Designing a minibinder against a Kouleothrix MPN domain

An arginine on one of the target's helices stands out at this site, ringed by acidic side chains from the starting binder. The target is an MPN domain-containing protein from Kouleothrix, possibly one domain of a longer chain, and the binder is a 90-residue miniprotein. All structures and changes in binding described here come from computation, and none has been observed in an experiment.

Target sequence: MILLENTRLYATHPEVIARALQRWFLRIDPLERDQEHGFVLILDVRNRVKVVDVISIGILNASILHPREVYRRAITLGAASIVIAHNHPSNDCTPSDEDCQITNLLVEAGRVVGIELLDHIIFSRKEFYSFREQHHI

Starting binder: GPEQKALIDELFDKHHDVAELVQMLVEEKGASSSPRQRAIAARIDREGDKFVKDFGAKLAEASKDPSVSLEELEAGDRILDAALAILRAQ

Structure prediction before any mutation:
Amino acid sequence: MILLENTRLYATHPEVIARALQRWFLRIDPLERDQEHGFVLILDVRNRVKVVDVISIGILNASILHPREVYRRAITLGAASIVIAHNHPSNDCTPSDEDCQITNLLVEAGRVVGIELLDHIIFSRKEFYSFREQHHI
Amino acid sequence: GPEQKALIDELFDKHHDVAELVQMLVEEKGASSSPRQRAIAARIDREGDKFVKDFGAKLAEASKDPSVSLEELEAGDRILDAALAILRAQ
Repeated sequence: MILLENTRLYATHPEVIARALQRWFLRIDPLERDQEHGFVLILDVRNRVKVVDVISIGILNASILHPREVYRRAITLGAASIVIAHNHPSNDCTPSDEDCQITNLLVEAGRVVGIELLDHIIFSRKEFYSFREQHHI
Repeated sequence: GPEQKALIDELFDKHHDVAELVQMLVEEKGASSSPRQRAIAARIDREGDKFVKDFGAKLAEASKDPSVSLEELEAGDRILDAALAILRAQ
């Protein structure tokens, strides 16, 4: 489900992206906020966010960001590169083992497909974690 | 402290408001049959995009800097208010 198009946000600073996601997430139904949402951010060649796409709702593990779905959407939407994101309904943005495993798979799949994964952002209401900022990718 | 953190949150919200308004104006005026309106759209596209990008980078750096002053953040707030006022007058 496409949530945003033609943004003026750049993925070079994860703080800007995470705050935009938090802002949007506060506007949805409070009952939906207790579910994990998986996002694919479609970037142009300048790292500007062209599309924010929700790819899953209601699954609590890293399988919600399956490489086949992520890169199918990235190709269909004409991505130069991507950022993936998901929320933790708790206020704990520490990546799970599953989050780390799927991140590594998406990095490798991106190398094969030719669409780079620039970052994986985990966010909650007030906090975020960036895999790139923490040097995990 | 808490005052700086609260203002940083507000600045991100306003920055996002500016970004959305820049894009909205570019789309509306860029679709105009008026050459003058399309020229305004091109200026907003160029200058507005640069402003949003540059301010976002500075705000990201400020959000990570524990020594950022309330005065510096309040100056950023006035800059964003001025940007909103200018864009809303278009």

That arginine is Arg23. The binder's first helix lies across it and the neighboring target residues Glu15, Val16, Arg19 and Ala20. The second helix meets the target's Tyr10, His13 and Arg48, and both helices reach its loop residue Arg8. Every swap is made in the binder, and each mutant is compared with the parent, meaning the best design so far.

1. Q: What does A60E, in the second helix, do?

A: It is predicted to impair binding severely. The binder's Ala60 rests against the target's His13 and Glu15, whereas the mutant has no reliable placement on the target. Glutamate probably brings too much bulk to a close fit, along with a negative charge next to Glu15. The starting design remains the parent.

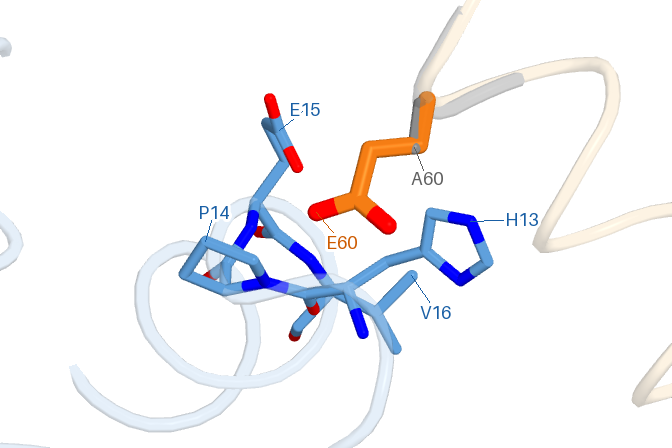
A60E overlaid on the parent's pose near target His13 and Glu15, with the old side chain gray, the new one orange and target residues blue. Throughout, dashed lines are the polar contacts of just the one model drawn; a bond that most other predictions lack is treated as absent in the text.

2. Q: How does H16Y, in the first helix, fare?

A: This mutant is far inferior by the score and is dropped. The binder's His16 sits against the target's Leu9, Ala20 and Arg23. With tyrosine there, no dependable complex emerges, so there are no new contacts to explain the loss.

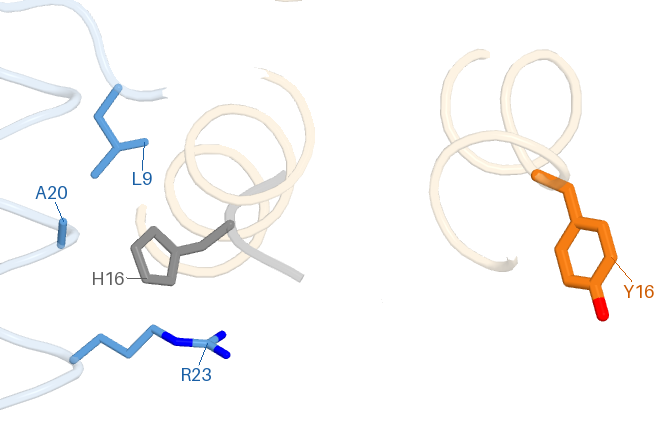
H16Y overlaid on the parent's pose, with target Leu9, Ala20 and Arg23.

3. Q: What if H16Y comes with S34D, in a loop, and K50R, in the second helix?

A: Together they are predicted to improve binding. Tyr16 keeps the histidine's contacts, adds packing against the target's Arg19, and hydrogen-bonds to the backbone of target Val16 and Ala20. The binder's Asp49 also gains a salt bridge to target Arg46. Positions 34 and 50 make no lasting contact before or after. Tyrosine looks well suited here, yet alone it fares badly, so the gain belongs to the combination, and the contacts do not reveal what the other swaps contribute. All three are carried into the new parent.

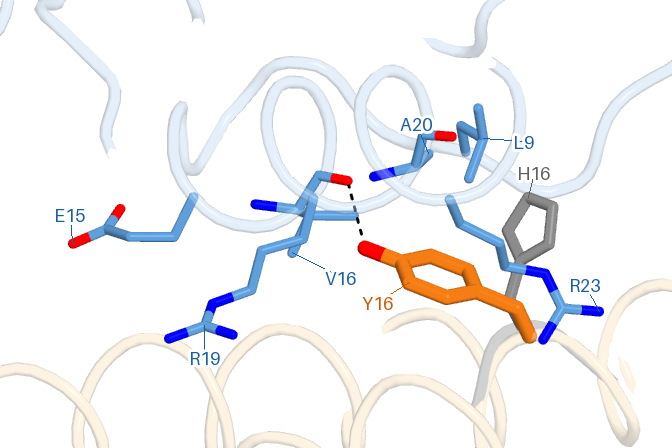
H16Y among target Leu9, Val16, Arg19, Ala20 and Arg23.

4. Q: What comes of combining F12P, E20D and A57V?

A: The set is predicted to destabilize the complex greatly. In the parent, Phe12 covers the target's Glu15, Val16 and Arg19, Glu20 pairs with target Arg23 and Arg27, and Ala57 grazes target His13. The mutant cannot be placed with confidence. Proline removes an aromatic surface and may disrupt the helix, while aspartate has less reach than glutamate, but neither swap can be singled out. The parent stays.

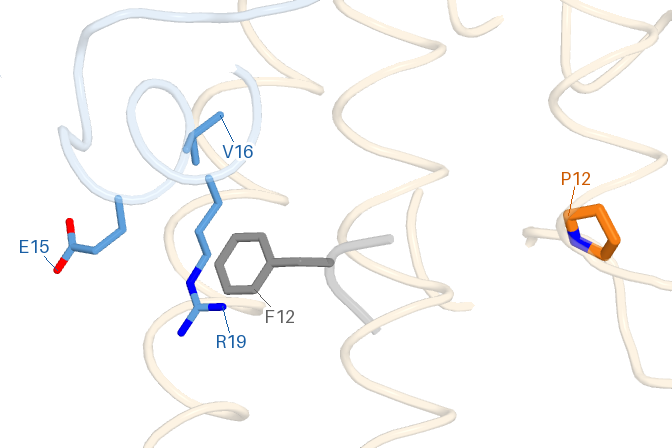
F12P overlaid on the parent's pose beside target Glu15, Val16 and Arg19.

5. Q: What is the effect of Y16P?

A: Predicted binding is sharply impaired, and the swap is discarded. The binder shifts to another pose, where Pro16 has none of the tyrosine's packing or hydrogen bonds. Proline lacks the backbone NH that a helix uses for its own hydrogen bonding, so it may distort the helix as well as remove the aromatic ring.

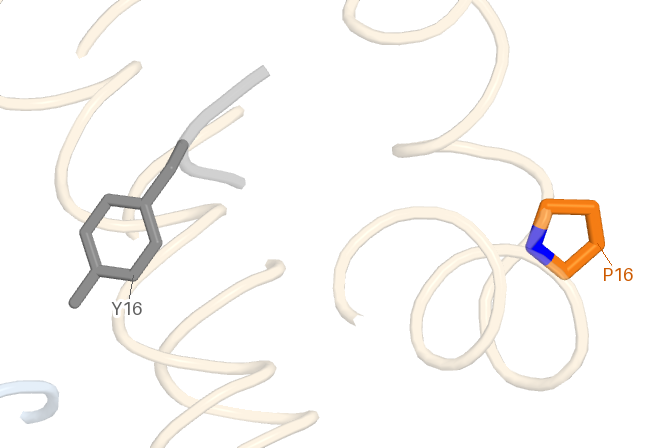
Y16P with the parent overlaid on the mutant's pose, where no target residue is near enough to draw.

6. Q: How do D13E, D17M and V26D, all in the first helix, perform?

A: By the score they are far inferior, and none is kept. The parent's Asp13 and Asp17 form salt bridges with the target's Arg23, Asp13 adds a hydrogen bond involving backbone, and Val26 just brushes target Arg8. The mutant yields no trustworthy pose. Lengthening one acid and removing the other may upset the arrangement around Arg23, though V26D could contribute too.

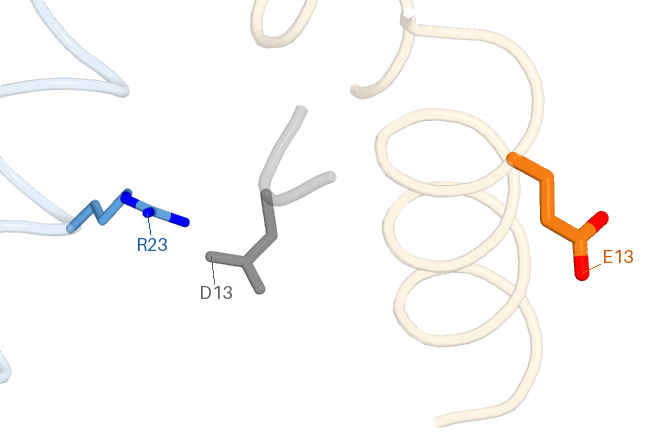
D13E overlaid on the parent's pose next to target Arg23.

7. Q: What happens with V52F, in the second helix?

A: A large destabilization of the complex is predicted. Phe52 lies against the target's Arg8, as valine does, but the binder's Gln23 stops packing on Arg8 and its Asp49 stops packing on target Tyr10. The larger ring seems to crowd this loop away from its other partners. Valine stays.

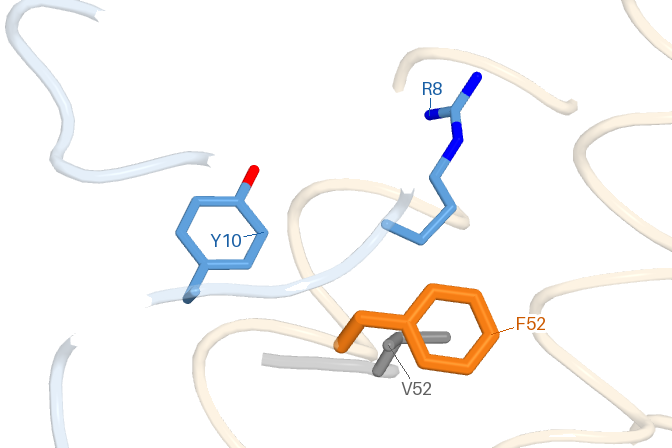
V52F beside target Arg8 and Tyr10.

8. Q: Does E27T, in the first helix, make a difference?

A: Predicted binding is essentially unchanged. The binder's Glu27 only skims the target's Asn6, and threonine makes no persistent contact. A position on the rim of the interface presumably has little to lose. The parent is retained.

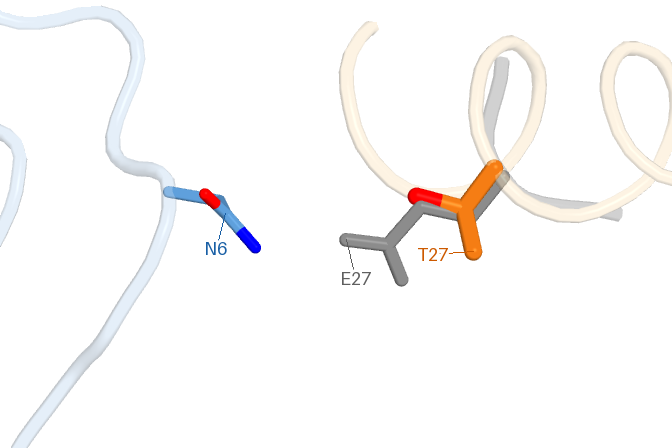
E27T near target Asn6.

9. Q: What follows from D9N, D13S and D17M together?

A: They are predicted to impair binding heavily. The binder's Asp9 pairs with the target's Arg19, and Asp13 and Asp17 pair with target Arg23. All the replacements are neutral, and the mutant has no convincing pose. Asparagine and serine can hydrogen-bond but cannot balance an arginine's charge, which suggests that these acids matter as a group. They remain in the parent.

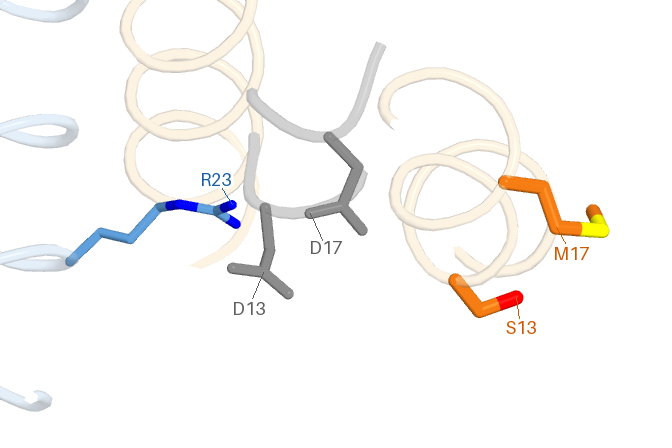
D13S and D17M overlaid on the parent's pose around target Arg23.

10. Q: How does Y16E compare with the parent?

A: It is much inferior by the score and is set aside. Tyr16 spans the target's Leu9, Arg19, Ala20 and Arg23, while the glutamate mutant has no secure placement. An acid might seem a natural partner for those arginines, but this spot also includes nonpolar side chains, which a ring probably covers better than a charged group can.

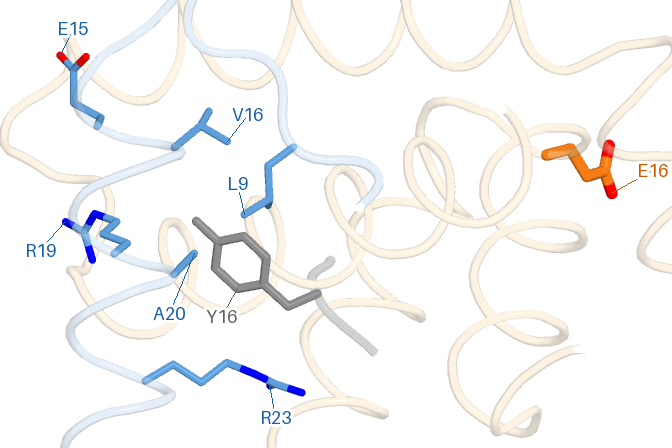
Y16E overlaid on the parent's pose among target Leu9, Val16, Arg19, Ala20 and Arg23.

11. Q: What about Y16N with D45E and K64S?

A: The complex is predicted to be strongly destabilized. Besides Tyr16, these swaps replace Asp45, which forms a salt bridge with the target's Arg8, and Lys64, which forms one with target Glu133. No reliable pose results. Asparagine offers less packing surface, glutamate moves the charge farther out, and serine gives up a charge altogether. Any of these could be responsible, and none is carried forward.

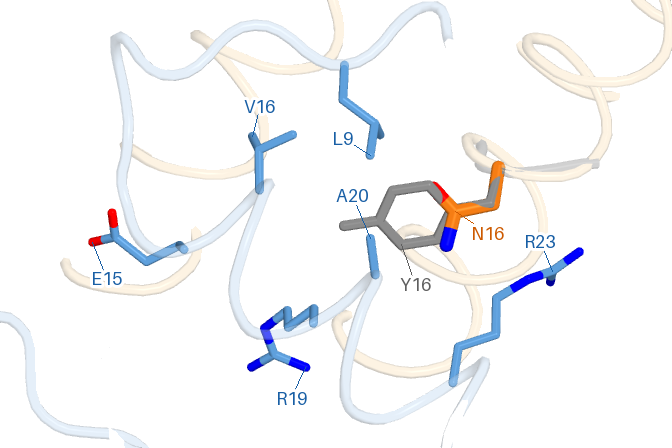
Y16N overlaid on the parent's pose, with target Leu9, Val16, Arg19, Ala20 and Arg23.

12. Q: Where do K5F, A19K and E61D lead?

A: They lead to a mutant that is far inferior by the score. In the parent, Lys5 has no regular partner, Ala19 lightly touches the target's Arg8, and Glu61 hydrogen-bonds to target His13. The mutant sits differently, with none of the new side chains in steady contact. Lysine might be repelled by Arg8, and aspartate might fall short of His13, but these possibilities cannot be separated. The parent stands.

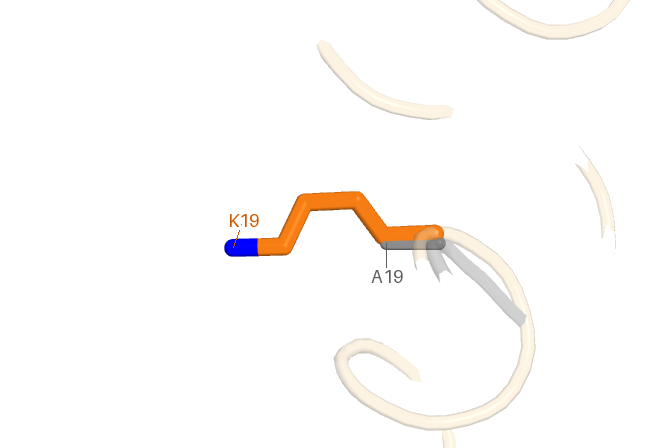
A19K with the parent overlaid on the mutant's pose, with no target residue within drawing range.

13. Q: What do E20R, Q23L and V26F do to the design?

A: They are predicted to impair binding by a wide margin. The binder's position 20 gives up salt bridges to target Arg23 and Arg27 and merely grazes target Glu5 and Asn6. Leu23 packs along the target's Asn6, Thr7 and Arg8 but lacks glutamine's hydrogen bond to Arg8. Phe26 gains packing on Arg8, and the binder's Ala19 on target Leu9. Meanwhile, Asp13 loses its salt bridge, and Tyr16 loses its hold on target Val16 and Arg19. The added packing apparently cannot offset these losses, so the mutant is dropped.

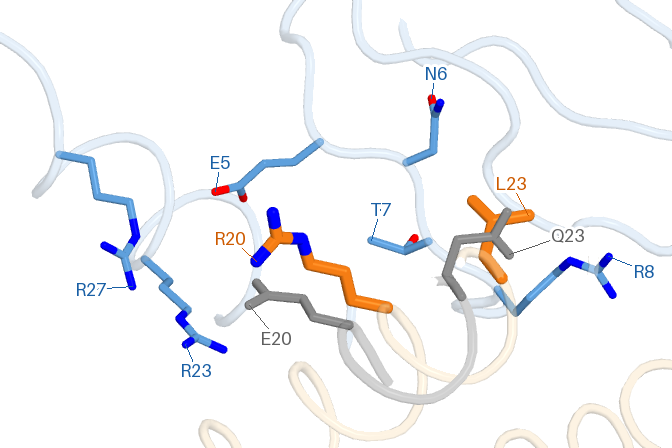
E20R and Q23L with target Glu5, Asn6, Thr7, Arg8, Arg23 and Arg27.

14. Q: What is the result of H15F, in the first helix?

A: This swap is predicted to stabilize the complex. The binder's His15 has no consistent target contact, whereas Phe15 packs against the target's Leu9. A nonpolar ring suits leucine and probably extends the patch covered by the adjacent Tyr16. The gain comes even though the binder's Asp49 loses its salt bridge to target Arg8. This mutant becomes the parent.

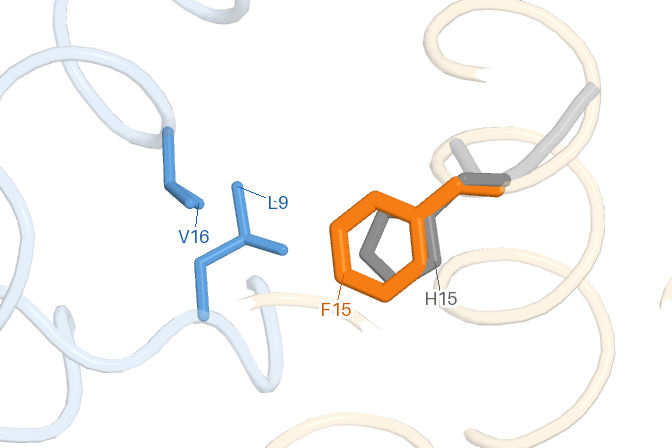
H15F beside target Leu9 and Val16.

15. Q: How does E27V fare?

A: It is about level with the parent by the score and is not adopted. Glutamate's glancing contact with the target's Asn6 disappears, and valine makes no stable contact in its place. As with threonine, the chemistry at this edge position seems to matter little.

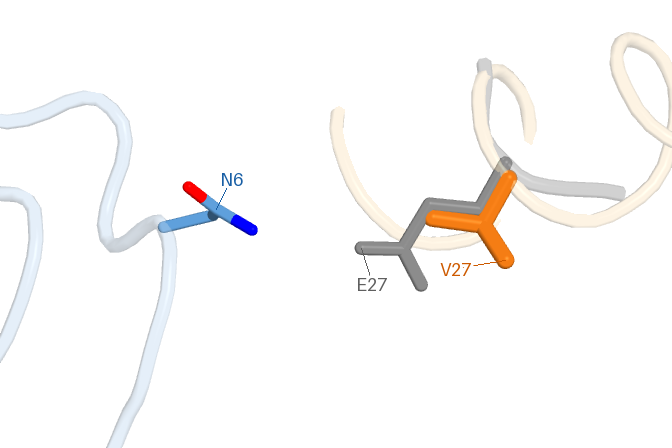
E27V near target Asn6.

16. Q: What do D49S, A57E and K64R bring to the second helix?

A: They are predicted to impair binding, and the parent stays. Ser49 still packs on the target's Tyr10 but loses the hydrogen bond to it, and a hydrogen bond replaces the salt bridge to target Arg48. Glu57 brushes target Val16 instead of His13. Arg64 keeps the pairing with target Glu133, adds one with Glu15, and packs on His13.

Elsewhere, the binder's Gln23 gains a hydrogen bond to the backbone of target Glu5, Val26 packs on target Arg8, and Asp45 pairs with target Arg48. However, Gln23 and Asp45 lose hydrogen bonds to Arg8, and Phe12 slips off target Val16. The new contacts seem to be worth less than the old, though no single swap can be blamed.

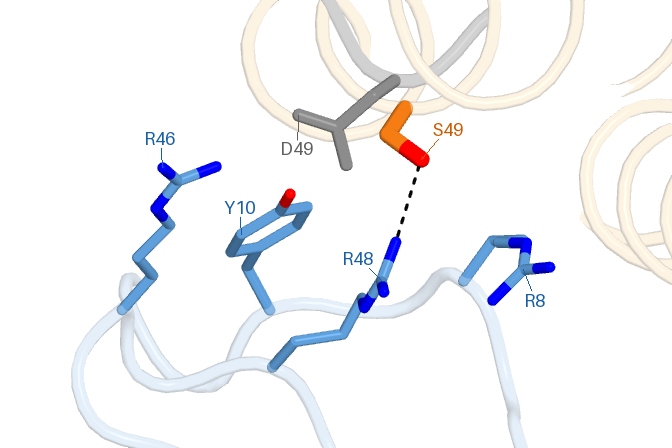
D49S among target Arg8, Tyr10, Arg46 and Arg48.

17. Q: What does F12Y do in the first helix?

A: It leaves predicted binding about the same. Tyr12 covers the target's Glu15, Val16 and Arg19 just as phenylalanine does. The shared ring probably does the work, with the hydroxyl adding little. Phe12 is kept.

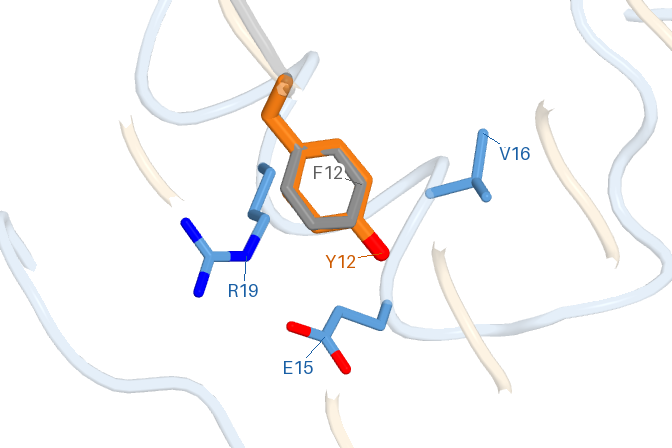
F12Y against target Glu15, Val16 and Arg19.

The best design overall is mutant 14, which carries H15F, H16Y, S34D and K50R. It is far superior to the starting binder by the score, and its interface is predicted with confidence.

Final binder: GPEQKALIDELFDKFYDVAELVQMLVEEKGASSDPRQRAIAARIDREGDRFVKDFGAKLAEASKDPSVSLEELEAGDRILDAALAILRAQ

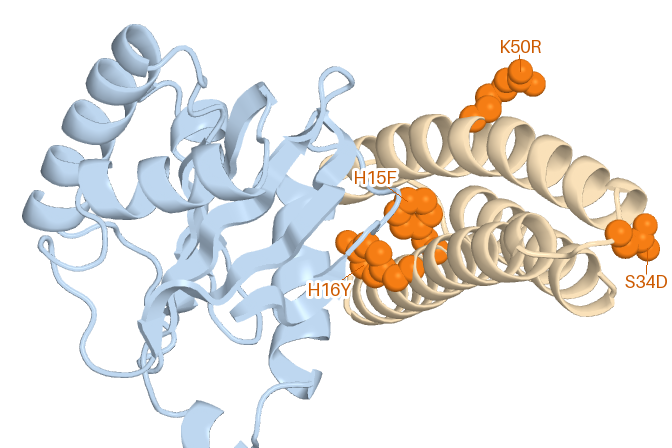
The final complex, with the target pale blue, the binder pale orange and side chains that differ from the start shown as orange spheres.

So what does this target want from a binder? The predictions favor a first helix with an aromatic center: phenylalanine or tyrosine at 12 over the target's Glu15, Val16 and Arg19, phenylalanine at 15 against target Leu9, and tyrosine at 16 against target Leu9, Arg19, Ala20 and Arg23. Tyr16 is favored only in designs that also carry Asp34 and Arg50. Around the rings, the predictions favor acids, with the binder's Asp9 facing target Arg19, Asp13 and Asp17 facing Arg23, and Glu20 reaching Arg23 and Arg27. The evidence for these acids comes from grouped swaps.

At the target's Arg8, the favored design uses Val22 and Val52 for packing, and Gln23 and Asp45 for polar contacts. Its Asp49 engages target Tyr10 and Arg48, Lys53 rests on Tyr10, Ala60 fits against target His13, Ser63 hydrogen-bonds to target Glu15, and Lys64 pairs with target Glu133. Binder position 27 appears tolerant. The predictions argue against proline in the contacting stretch of the first helix, glutamate at 16 or 60, a bulky ring at 52, and combinations that neutralize or reverse the charges facing the target's arginines.